User: What is this antibody Fv aimed at, and how does it sit at the start?

Target, bacterial redox-active disulfide protein 2: MEIKVLGIGCPNCQALEREVYNALAELGIAASVQKVKELEEITKHGVFVTPALVINGKVKAAGRVPSRAELKRIIQQEATG

Starting Fv: VH: QVQLQQSGPELVRPGASVKMSCKASGYTFTFNSIHWVKQRPGQALEWIGMIYPAKASPTLNQKFRGKATLNVDKSSNTAYMQLSSLTSEDSAVYYCARFDDEHTYWGQGTTLTVSS VL: DIQMTQSPASLSASVGETVTITCRASENDVLNFTWYQQKQGKSPQLLVYNAENLAEGVPSRFSGSGSGTQFSLKINSLQPEDFGGYFCQHLSVGSITFGGGTKLEVK

Backbone model:
């Protein structure tokens, strides 16, 4: 499972990264987590608002930090695919 | 205390161009995109486009290609929108905005009146 | 090509009533969903972010709900200051779309 956190370094970008690590730990799921700060790469995903969450190449959230419960649901859905 | 302060109202003739501004304060200007939104009287909001200040890299709604041009000046923390070839259909309030979840902020709006 | 359908376009209600406004998206691809209040001649004001979270200072009589393609804003026990305009915002990959708006008027 590949997870990308897209963002230029704003407080919500840092919060999303922390919440992703916490959700993975609670689920016991191994995943690679990558921060993407390059604007050219961010805009290639069609993202107009940051932070954004990308799992296995699919954008799952943008412009917000999902709740812990929502993050776990999103991650579990992509893990069982 | 994030603020988006827009330039004052404009009264212009058909066929002219206008440039309006949006000065940002209270946050790191390069961290967030700036969006522009059109609202004609009594009508819904319409997204014009956005720009990431860090690269001055705009994306426009296709309906506004050739009509709107977006720029930034990082030294003054100011975003600009230019509208060209003005017609009465361009008469509207124009907002700049930052769409960050619980921290969403709107400018006060710039009224443009295009009148013969 | 994403479309937002907001209903009703206009609504008359009395103080103390409960009302519900809905937005439906044409596609199930919502990344972020927001409700705004807009008084005549004013900029939009954030009410609900992330579909269900009240913005700071918004009274608890407001609530947002929904997922997928259907989202609702509910206002319990209307107060005089609640009359005005309401609209939704839908963010997806490559697009930002606003609902057509609801004018909430006193009966």
């Amino acid at each position: 499972m590949e997870i990308k956190v897209l963002g230029i370094g704003c407080p919500n970008c840092q919060a999303l990264e922390r919440e992703v690590y916490n959700a993975l730990a609670e689920l016991g799921i191994a995943a690679s987590v990558q921060k993407v700060k390059e604007l050219e790469e961010i805009t290639k995903h069609g993202v107009f608002v940051t932070p954004a969450l990308v799992i296995n190449g699919k954008v799952k959230a943008a412009g917000r930090v999902p709740s812990r419960a929502e993050l776990k649901r999103i991650i579990q859905q992509e893990a069982t695919g | 205390q994030v603020q988006l302060q827009q330039s004052g109202p404009e009264l212009v003739r058909p066929g002219a161009s206008v440039k309006m501004s949006c000065k940002a304060s209270g946050y790191t200007f390069t961290f967030n995109s700036i969006h522009w939104v059109k609202q004609r009287p009594g009508q819904a909001l319409e997204w014009i486009g956005m720009i990431y200040p860090a690269k001055a890299s705009p994306t426009l709604n296709q309906k506004f290609r050739g009509k709107a041009t977006l720029n930034v000046d990082k030294s003054s923390n100011t975003a600009y929108m230019q509208l060209s070839s003005l017609t009465s259909e361009d008469s509207a309030v124009y907002y700049c905005a930052r769409f960050d979840d619980e921290h969403t902020y709107w400018g006060q709006g710039t009224t443009l009146t295009v009148s013969s | 090509d994403i479309q937002m359908t907001q209903s009703p376009a206009s609504l008359s209600a009395s103080v103390g009533e409960t009302v519900t406004i809905t937005c439906r998206a044409s596609e199930n691809d919502v990344l972020n969903f927001t409700w705004y209040q807009q008084k005549q001649g004013k900029s939009p004001q954030l009410l609900v972010y992330n579909a269900e979270n009240l913005a700071e200072g918004v009274p608890s009589r407001f609530s947002g709900s929904g997922s997928g393609t259907q989202f609702s804003l509910k206002i319990n026990s209307l107060q005089p200051e609640d009359f005005g305009g309401y609209f939704c915002q839908h963010l997806s990959v490559g697009s930002i779309t606003f609902g057509g708006g609801t004018k909430l008027e006193v009966k």

Reply: All structures and binding effects here come from prediction, not laboratory measurement. H: and L: mark heavy and light chain residues, numbered sequentially along each chain; target residues have no prefix.

H:H35, H:W47, H:M50, H:T59 and L:I96 surround the target's F48. H:F31 rests on G9 and C10, and H:Y52 on I8, L39 and T43. The light chain covers the stretch from V59 to R64.

User: What happens with H:M50F and L:L31Y?

Reply: H:M50 touches F48, while L:L31 lies along V59 to A62 and hydrogen-bonds to R64 through its backbone. The pair is expected to hurt badly. No reliable pose emerges; rigid rings may not fit where the more flexible chains do.

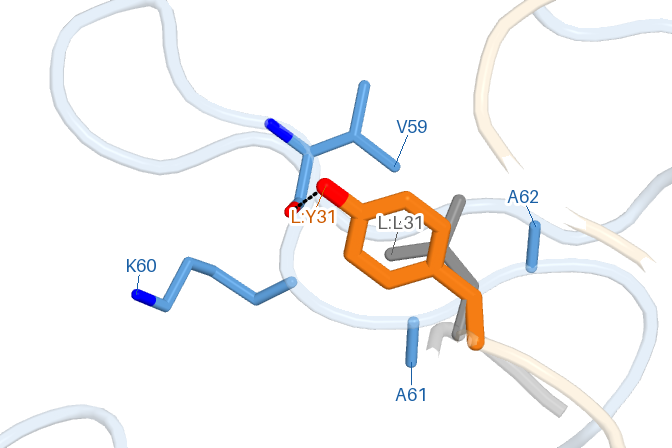
L:L31Y beside V59 to A62, with the old side chain gray, the new one orange and target residues blue. Each close-up shows one of several predicted models, with close polar atoms joined by dashes; some don't hold up in repeat predictions, and the text doesn't count them.

User: And H:M50Y with L:I96Y?

Reply: Both original residues contact F48. This variant is predicted to bind far more weakly, with no dependable placement. Tyrosines plausibly crowd the space F48 needs.

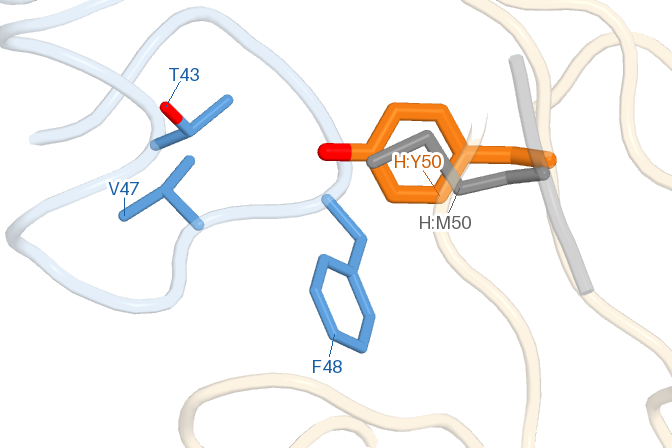
H:M50Y laid onto the earlier pose, near T43, V47 and F48.

User: What about H:H35F and L:N32Y?

Reply: H:H35 touches F48 and hydrogen-bonds to its backbone. L:N32 bonds to the A62 and G63 backbone and leans on R64. Binding is predicted to be much weaker, and the pose is uncertain. Phenylalanine cannot make histidine's hydrogen bond, though either mutation could be responsible.

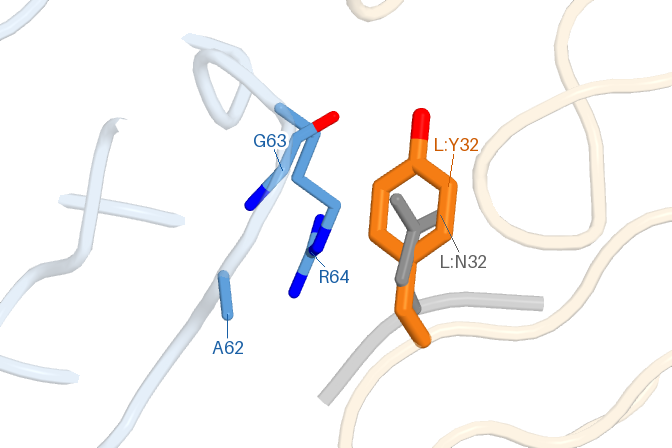
L:N32Y laid onto the earlier pose, near A62, G63 and R64.

User: How do H:S57T and H:D100Y fare?

Reply: H:S57 has no stable contact, and H:D100 only grazes T50 and G63. This step is expected to help greatly and becomes the working design. H:Y100 packs against C10 and N12 and bonds to the N12 backbone, while H:T57 stays clear. H:Y52 gains contact with F48 as L:I96 loses it. The tyrosine's longer reach is the likely benefit, although it is not tested alone.

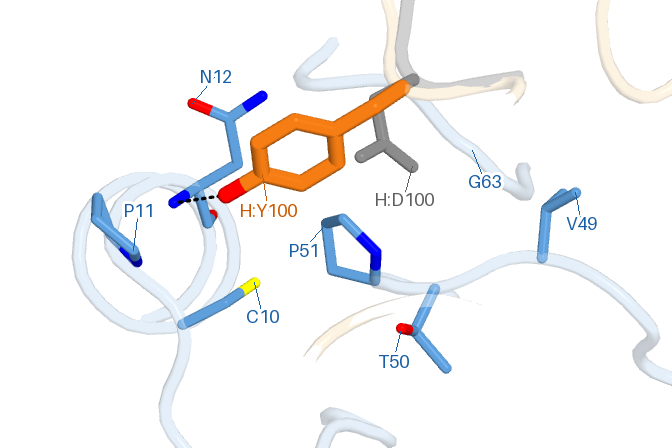
H:D100Y among C10, N12, T50, P51 and G63.

User: From there, L:V30Y and L:S92G?

Reply: L:V30 makes no steady contact, and L:S92 brushes G46. Predicted binding is about the same, so neither is kept. The replacements remain just as peripheral, which probably explains it.

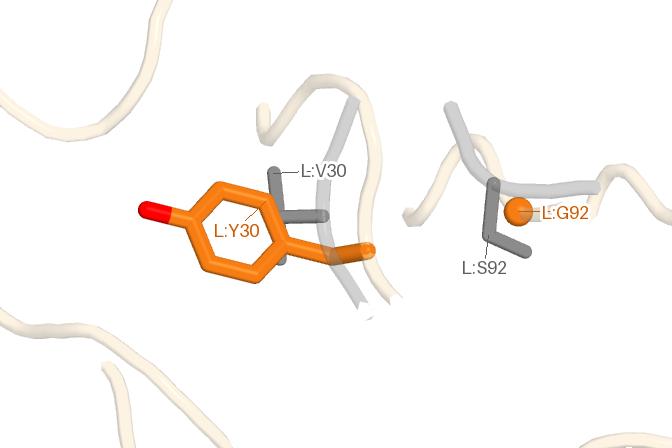
L:S92G and L:V30Y, with no target residue close enough to draw.

User: What of H:A54E and L:V93L?

Reply: H:A54 skims L39, and L:V93 rests on V59. Together the mutations are expected to hurt severely, leaving no trustworthy pose. A charge beside hydrophobic L39 or a longer chain against V59 could be the cause.

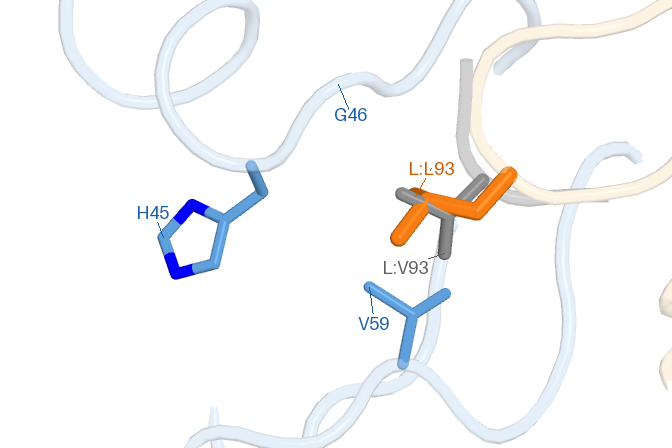
L:V93L near H45, G46 and V59.

User: Suppose we take H:T30D and H:S33D?

Reply: H:T30 grazes I8, and H:S33 hydrogen-bonds to the F48 backbone. Much weaker binding is predicted, without a settled pose. Burying a carboxylate near that backbone would probably be costly.

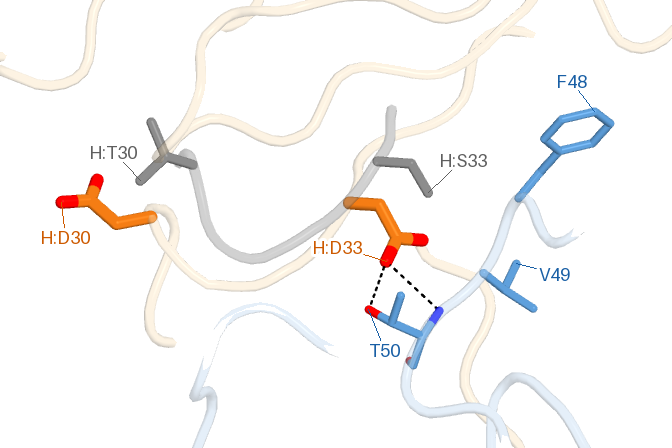
H:S33D and H:T30D, with F48, V49 and T50.

User: And H:F31L with H:Y52L?

Reply: H:F31 now covers C10 and P11. H:Y52 spans L39, T43, F48 and T50 and bonds to the V47 backbone. The step is expected to hurt greatly, and the complex cannot be placed reliably. Leucines may be too small to replace those broad rings.

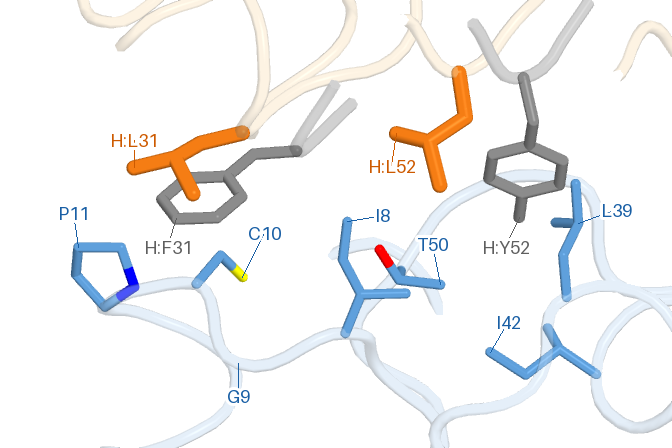
H:Y52L and H:F31L near I8 to P11, L39 and T50.

User: What about H:Y52M and L:L91P?

Reply: H:Y52 has those same contacts, and L:L91 touches V49 and A62. This variant is predicted to bind far more weakly, again without a credible pose. Losing the ring may matter, or proline may distort the light chain loop.

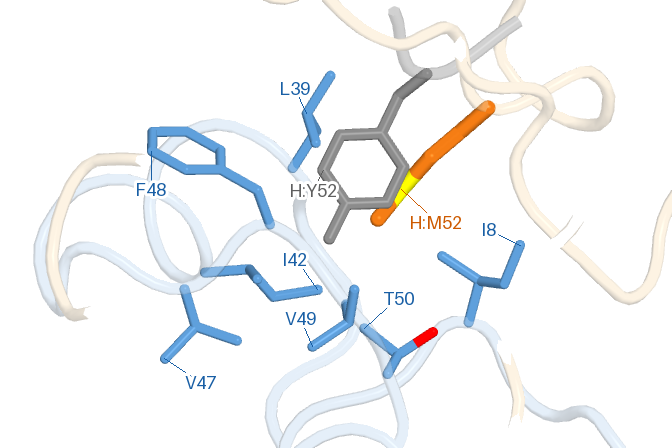
H:Y52M near L39 and V47 to T50.

User: How about H:S33I and L:G94H?

Reply: H:S33 bonds to the F48 backbone, and L:G94 pairs backbone to backbone with G46. The mutations are expected to hurt badly. No pose is convincing; such close approaches probably require small residues.

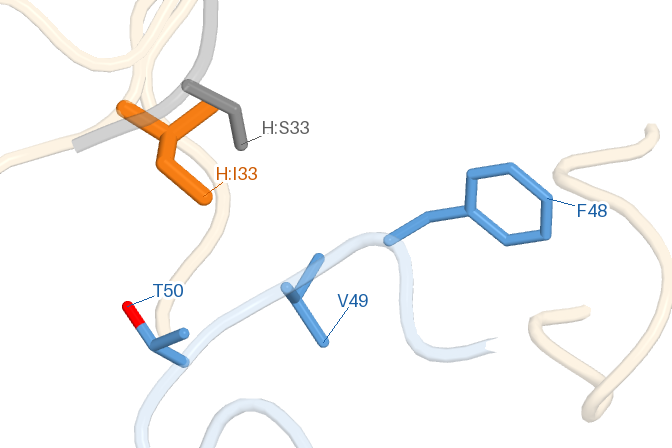
H:S33I beside F48, V49 and T50.

User: What do H:F99M and L:V93I do?

Reply: H:F99 sits against V49, and L:V93 against V59. Weaker binding is predicted. Both replacements keep those partners, so the contacts don't explain the drop.

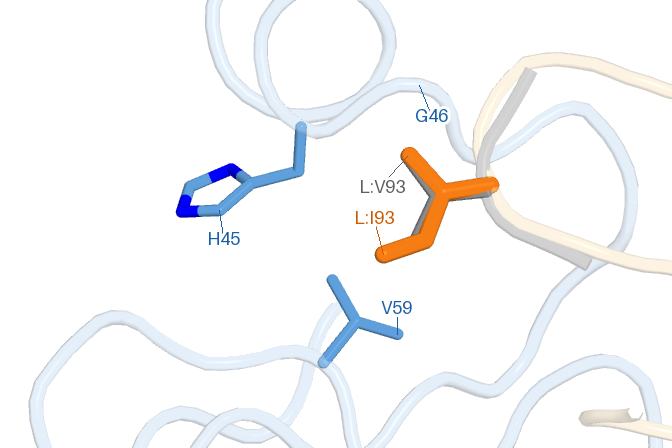
L:V93I near H45, G46 and V59.

User: And H:T30V with H:H35L?

Reply: H:T30 brushes I8, while H:H35 both touches and hydrogen-bonds to F48. This is expected to hurt. H:V30 still only brushes I8, and H:L35 loses steady contact. H:T57 reaches F48, but H:W47 leaves it, and H:Y52 loses T43 and its V47 bond. The histidine seems to help position this loop.

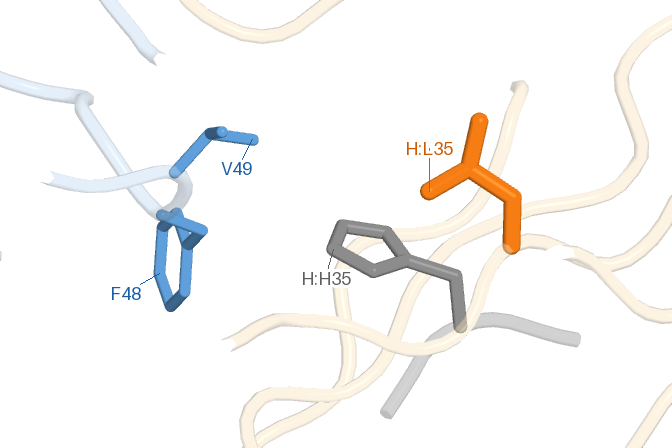
H:H35L near F48 and V49.

User: What about L:L31W and L:N32Q?

Reply: L:L31 lines V59 to A62, and L:N32 bonds to the A62 and G63 backbone. The variant is predicted to bind more weakly. L:W31 adds G46, V47 and a bond to the V59 backbone, but leaves K60. L:Q32 keeps the G63 bond and loses the one to A62. L:L91 slips off A62 and L:V93 off V59, suggesting the added bulk displaces neighbours.

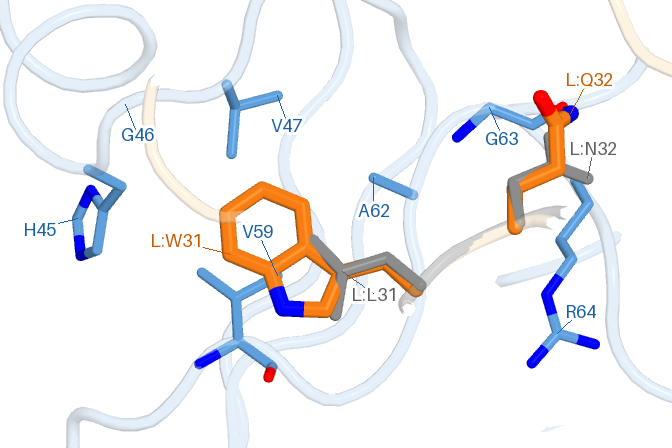
L:L31W and L:N32Q near G46, V47, V59 and A62 to R64.

User: And L:N32S with L:S95G?

Reply: L:N32 holds those backbone bonds and touches R64; L:S95 skims F48. The pair is expected to hurt substantially. L:S32 hardly reaches A62 to R64, L:G95 still skims F48, and H:F99 loses V49. Serine may be too short here.

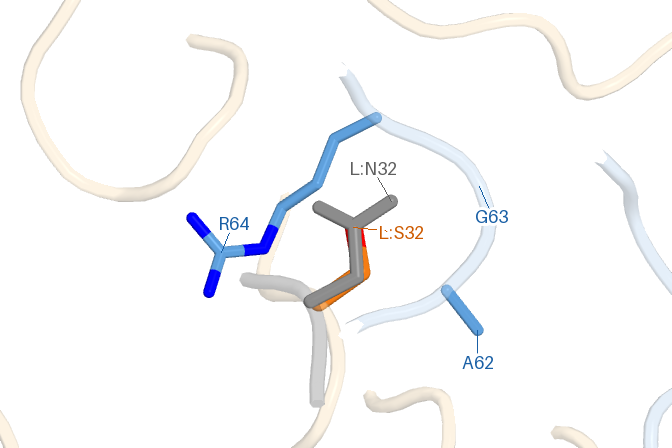
L:N32S beside A62, G63 and R64.

User: How do H:N32Y and H:Y52F turn out?

Reply: H:N32 has no stable contact, and H:Y52 combines broad packing with its V47 bond. This variant is predicted to bind more tightly and becomes the working design. H:Y32 hydrogen-bonds to N12, and H:F52 keeps the packing without the bond. H:Y100 trades C10 and its N12 backbone bond for P51, G63 and a different bond to N12, while H:F99 eases off V49. The firmer hold on N12 plausibly contributes.

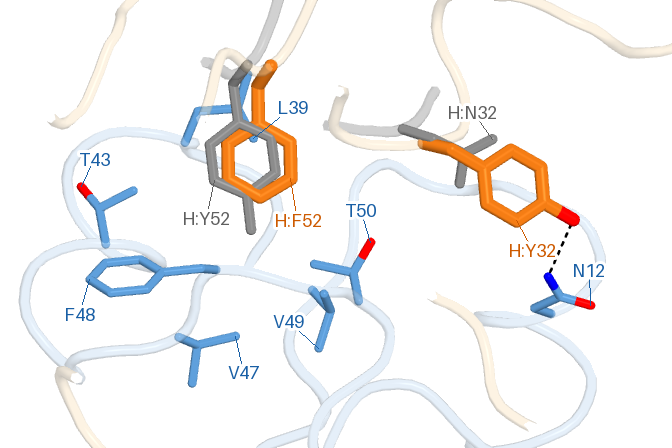
H:Y52F and H:N32Y with N12, L39, T43 and V47 to T50.

User: Then H:F52W and L:S95R?

Reply: H:F52 covers L39, T43, F48 and T50, and L:S95 grazes F48. The step is expected to hurt. H:W52 adds V49 and bonds to T43, while L:R95 stays marginal. H:Y32 and H:Y100 move onto C10 and lose their N12 bonds, though H:Y100 regains the backbone one, and H:F31 leaves P11. The larger ring may shift the heavy chain.

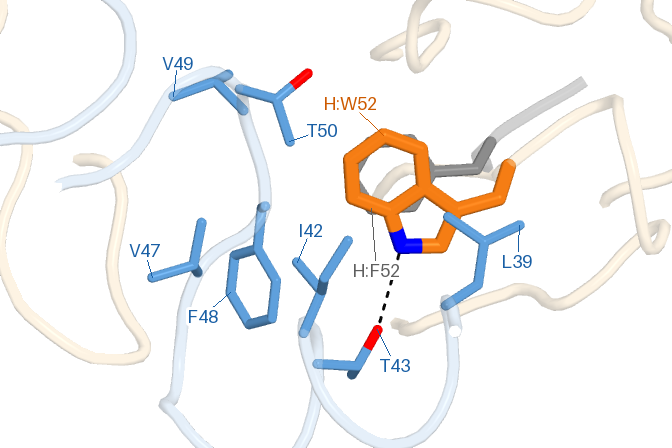
H:F52W near L39, T43 and V47 to T50.

User: What about H:F52Y with H:F99L?

Reply: H:F52 packs as before, and H:F99 now only brushes V49. Far weaker binding is predicted. H:Y52 restores the V47 bond and H:L99 still brushes V49, but H:Y32 loses N12, despite added packing elsewhere. Since tyrosine at H:52 served in earlier designs, H:F99 may be supporting the surrounding loops.

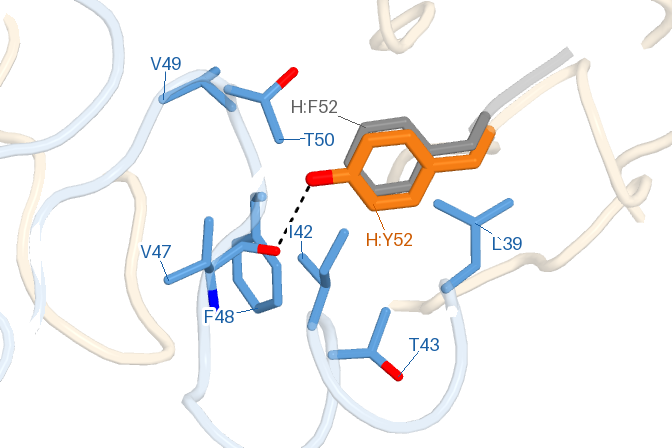
H:F52Y near L39, T43 and V47 to T50.

User: And L:N32L with L:S92G?

Reply: In this working design, L:N32 only skims A62 to R64, and L:S92 skims G46. The mutations are expected to help, and both are kept. Their contacts remain faint; L:L31 gains A62 and loses K60, and L:L91 loses A62. These shifts don't explain the gain. L:S92G was in a neutral pair earlier, which hints at the leucine without isolating it.

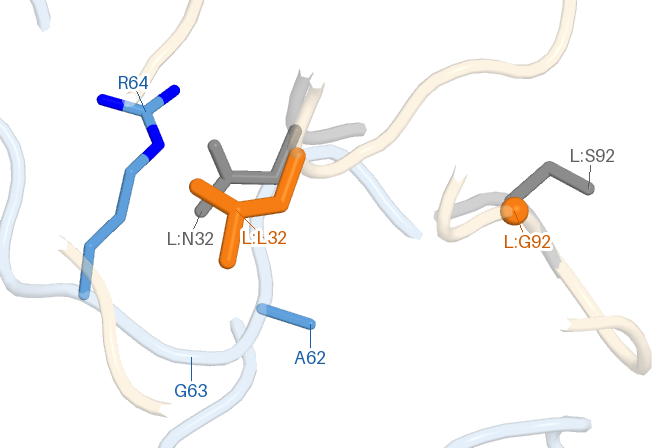
L:N32L and L:S92G, with A62, G63 and R64.

User: Which design comes out best, and what does this target want?

Reply: The best carries H:N32Y, H:Y52F, H:S57T, H:D100Y, L:N32L and L:S92G. It is predicted to bind far more tightly than the start, with a confidently modelled interface.

Final Fv: VH: QVQLQQSGPELVRPGASVKMSCKASGYTFTFYSIHWVKQRPGQALEWIGMIFPAKATPTLNQKFRGKATLNVDKSSNTAYMQLSSLTSEDSAVYYCARFYDEHTYWGQGTTLTVSS VL: DIQMTQSPASLSASVGETVTITCRASENDVLLFTWYQQKQGKSPQLLVYNAENLAEGVPSRFSGSGSGTQFSLKINSLQPEDFGGYFCQHLGVGSITFGGGTKLEVK

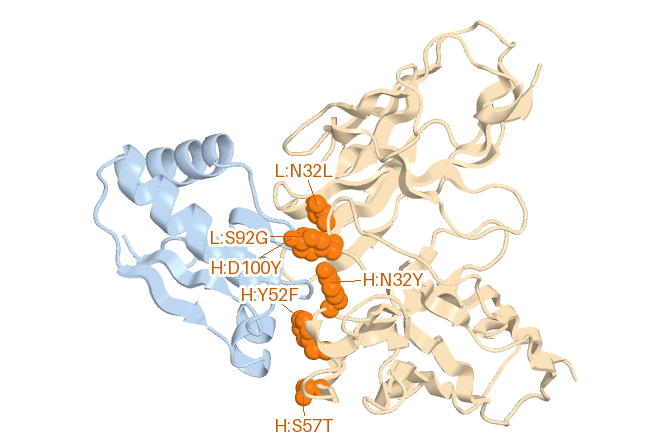
The final complex, target pale blue and binder pale orange, with side chains changed from the start as orange spheres.

The predictions favor a snug pocket for F48, lined by H:W47, H:M50 and H:T59, with small H:S33 and polar H:H35 bonding to its backbone. They favor phenylalanine at H:52 over L39 and T43, another at H:31 over C10 and P11, and tyrosines at H:32 and H:100 reaching N12. Moderate aliphatic side chains suit L:31, L:91 and L:93 against V49, V59 and A62, while L:G94 and H:D101 pair with the G46 and G63 backbone.

Because every step pairs mutations, individual blame is tentative. Still, the predictions argue against new rings at H:35, H:50 or L:31, bulk or charge at H:33, enlarging L:93 or L:94, and giving up the aromatic at H:52 or H:99.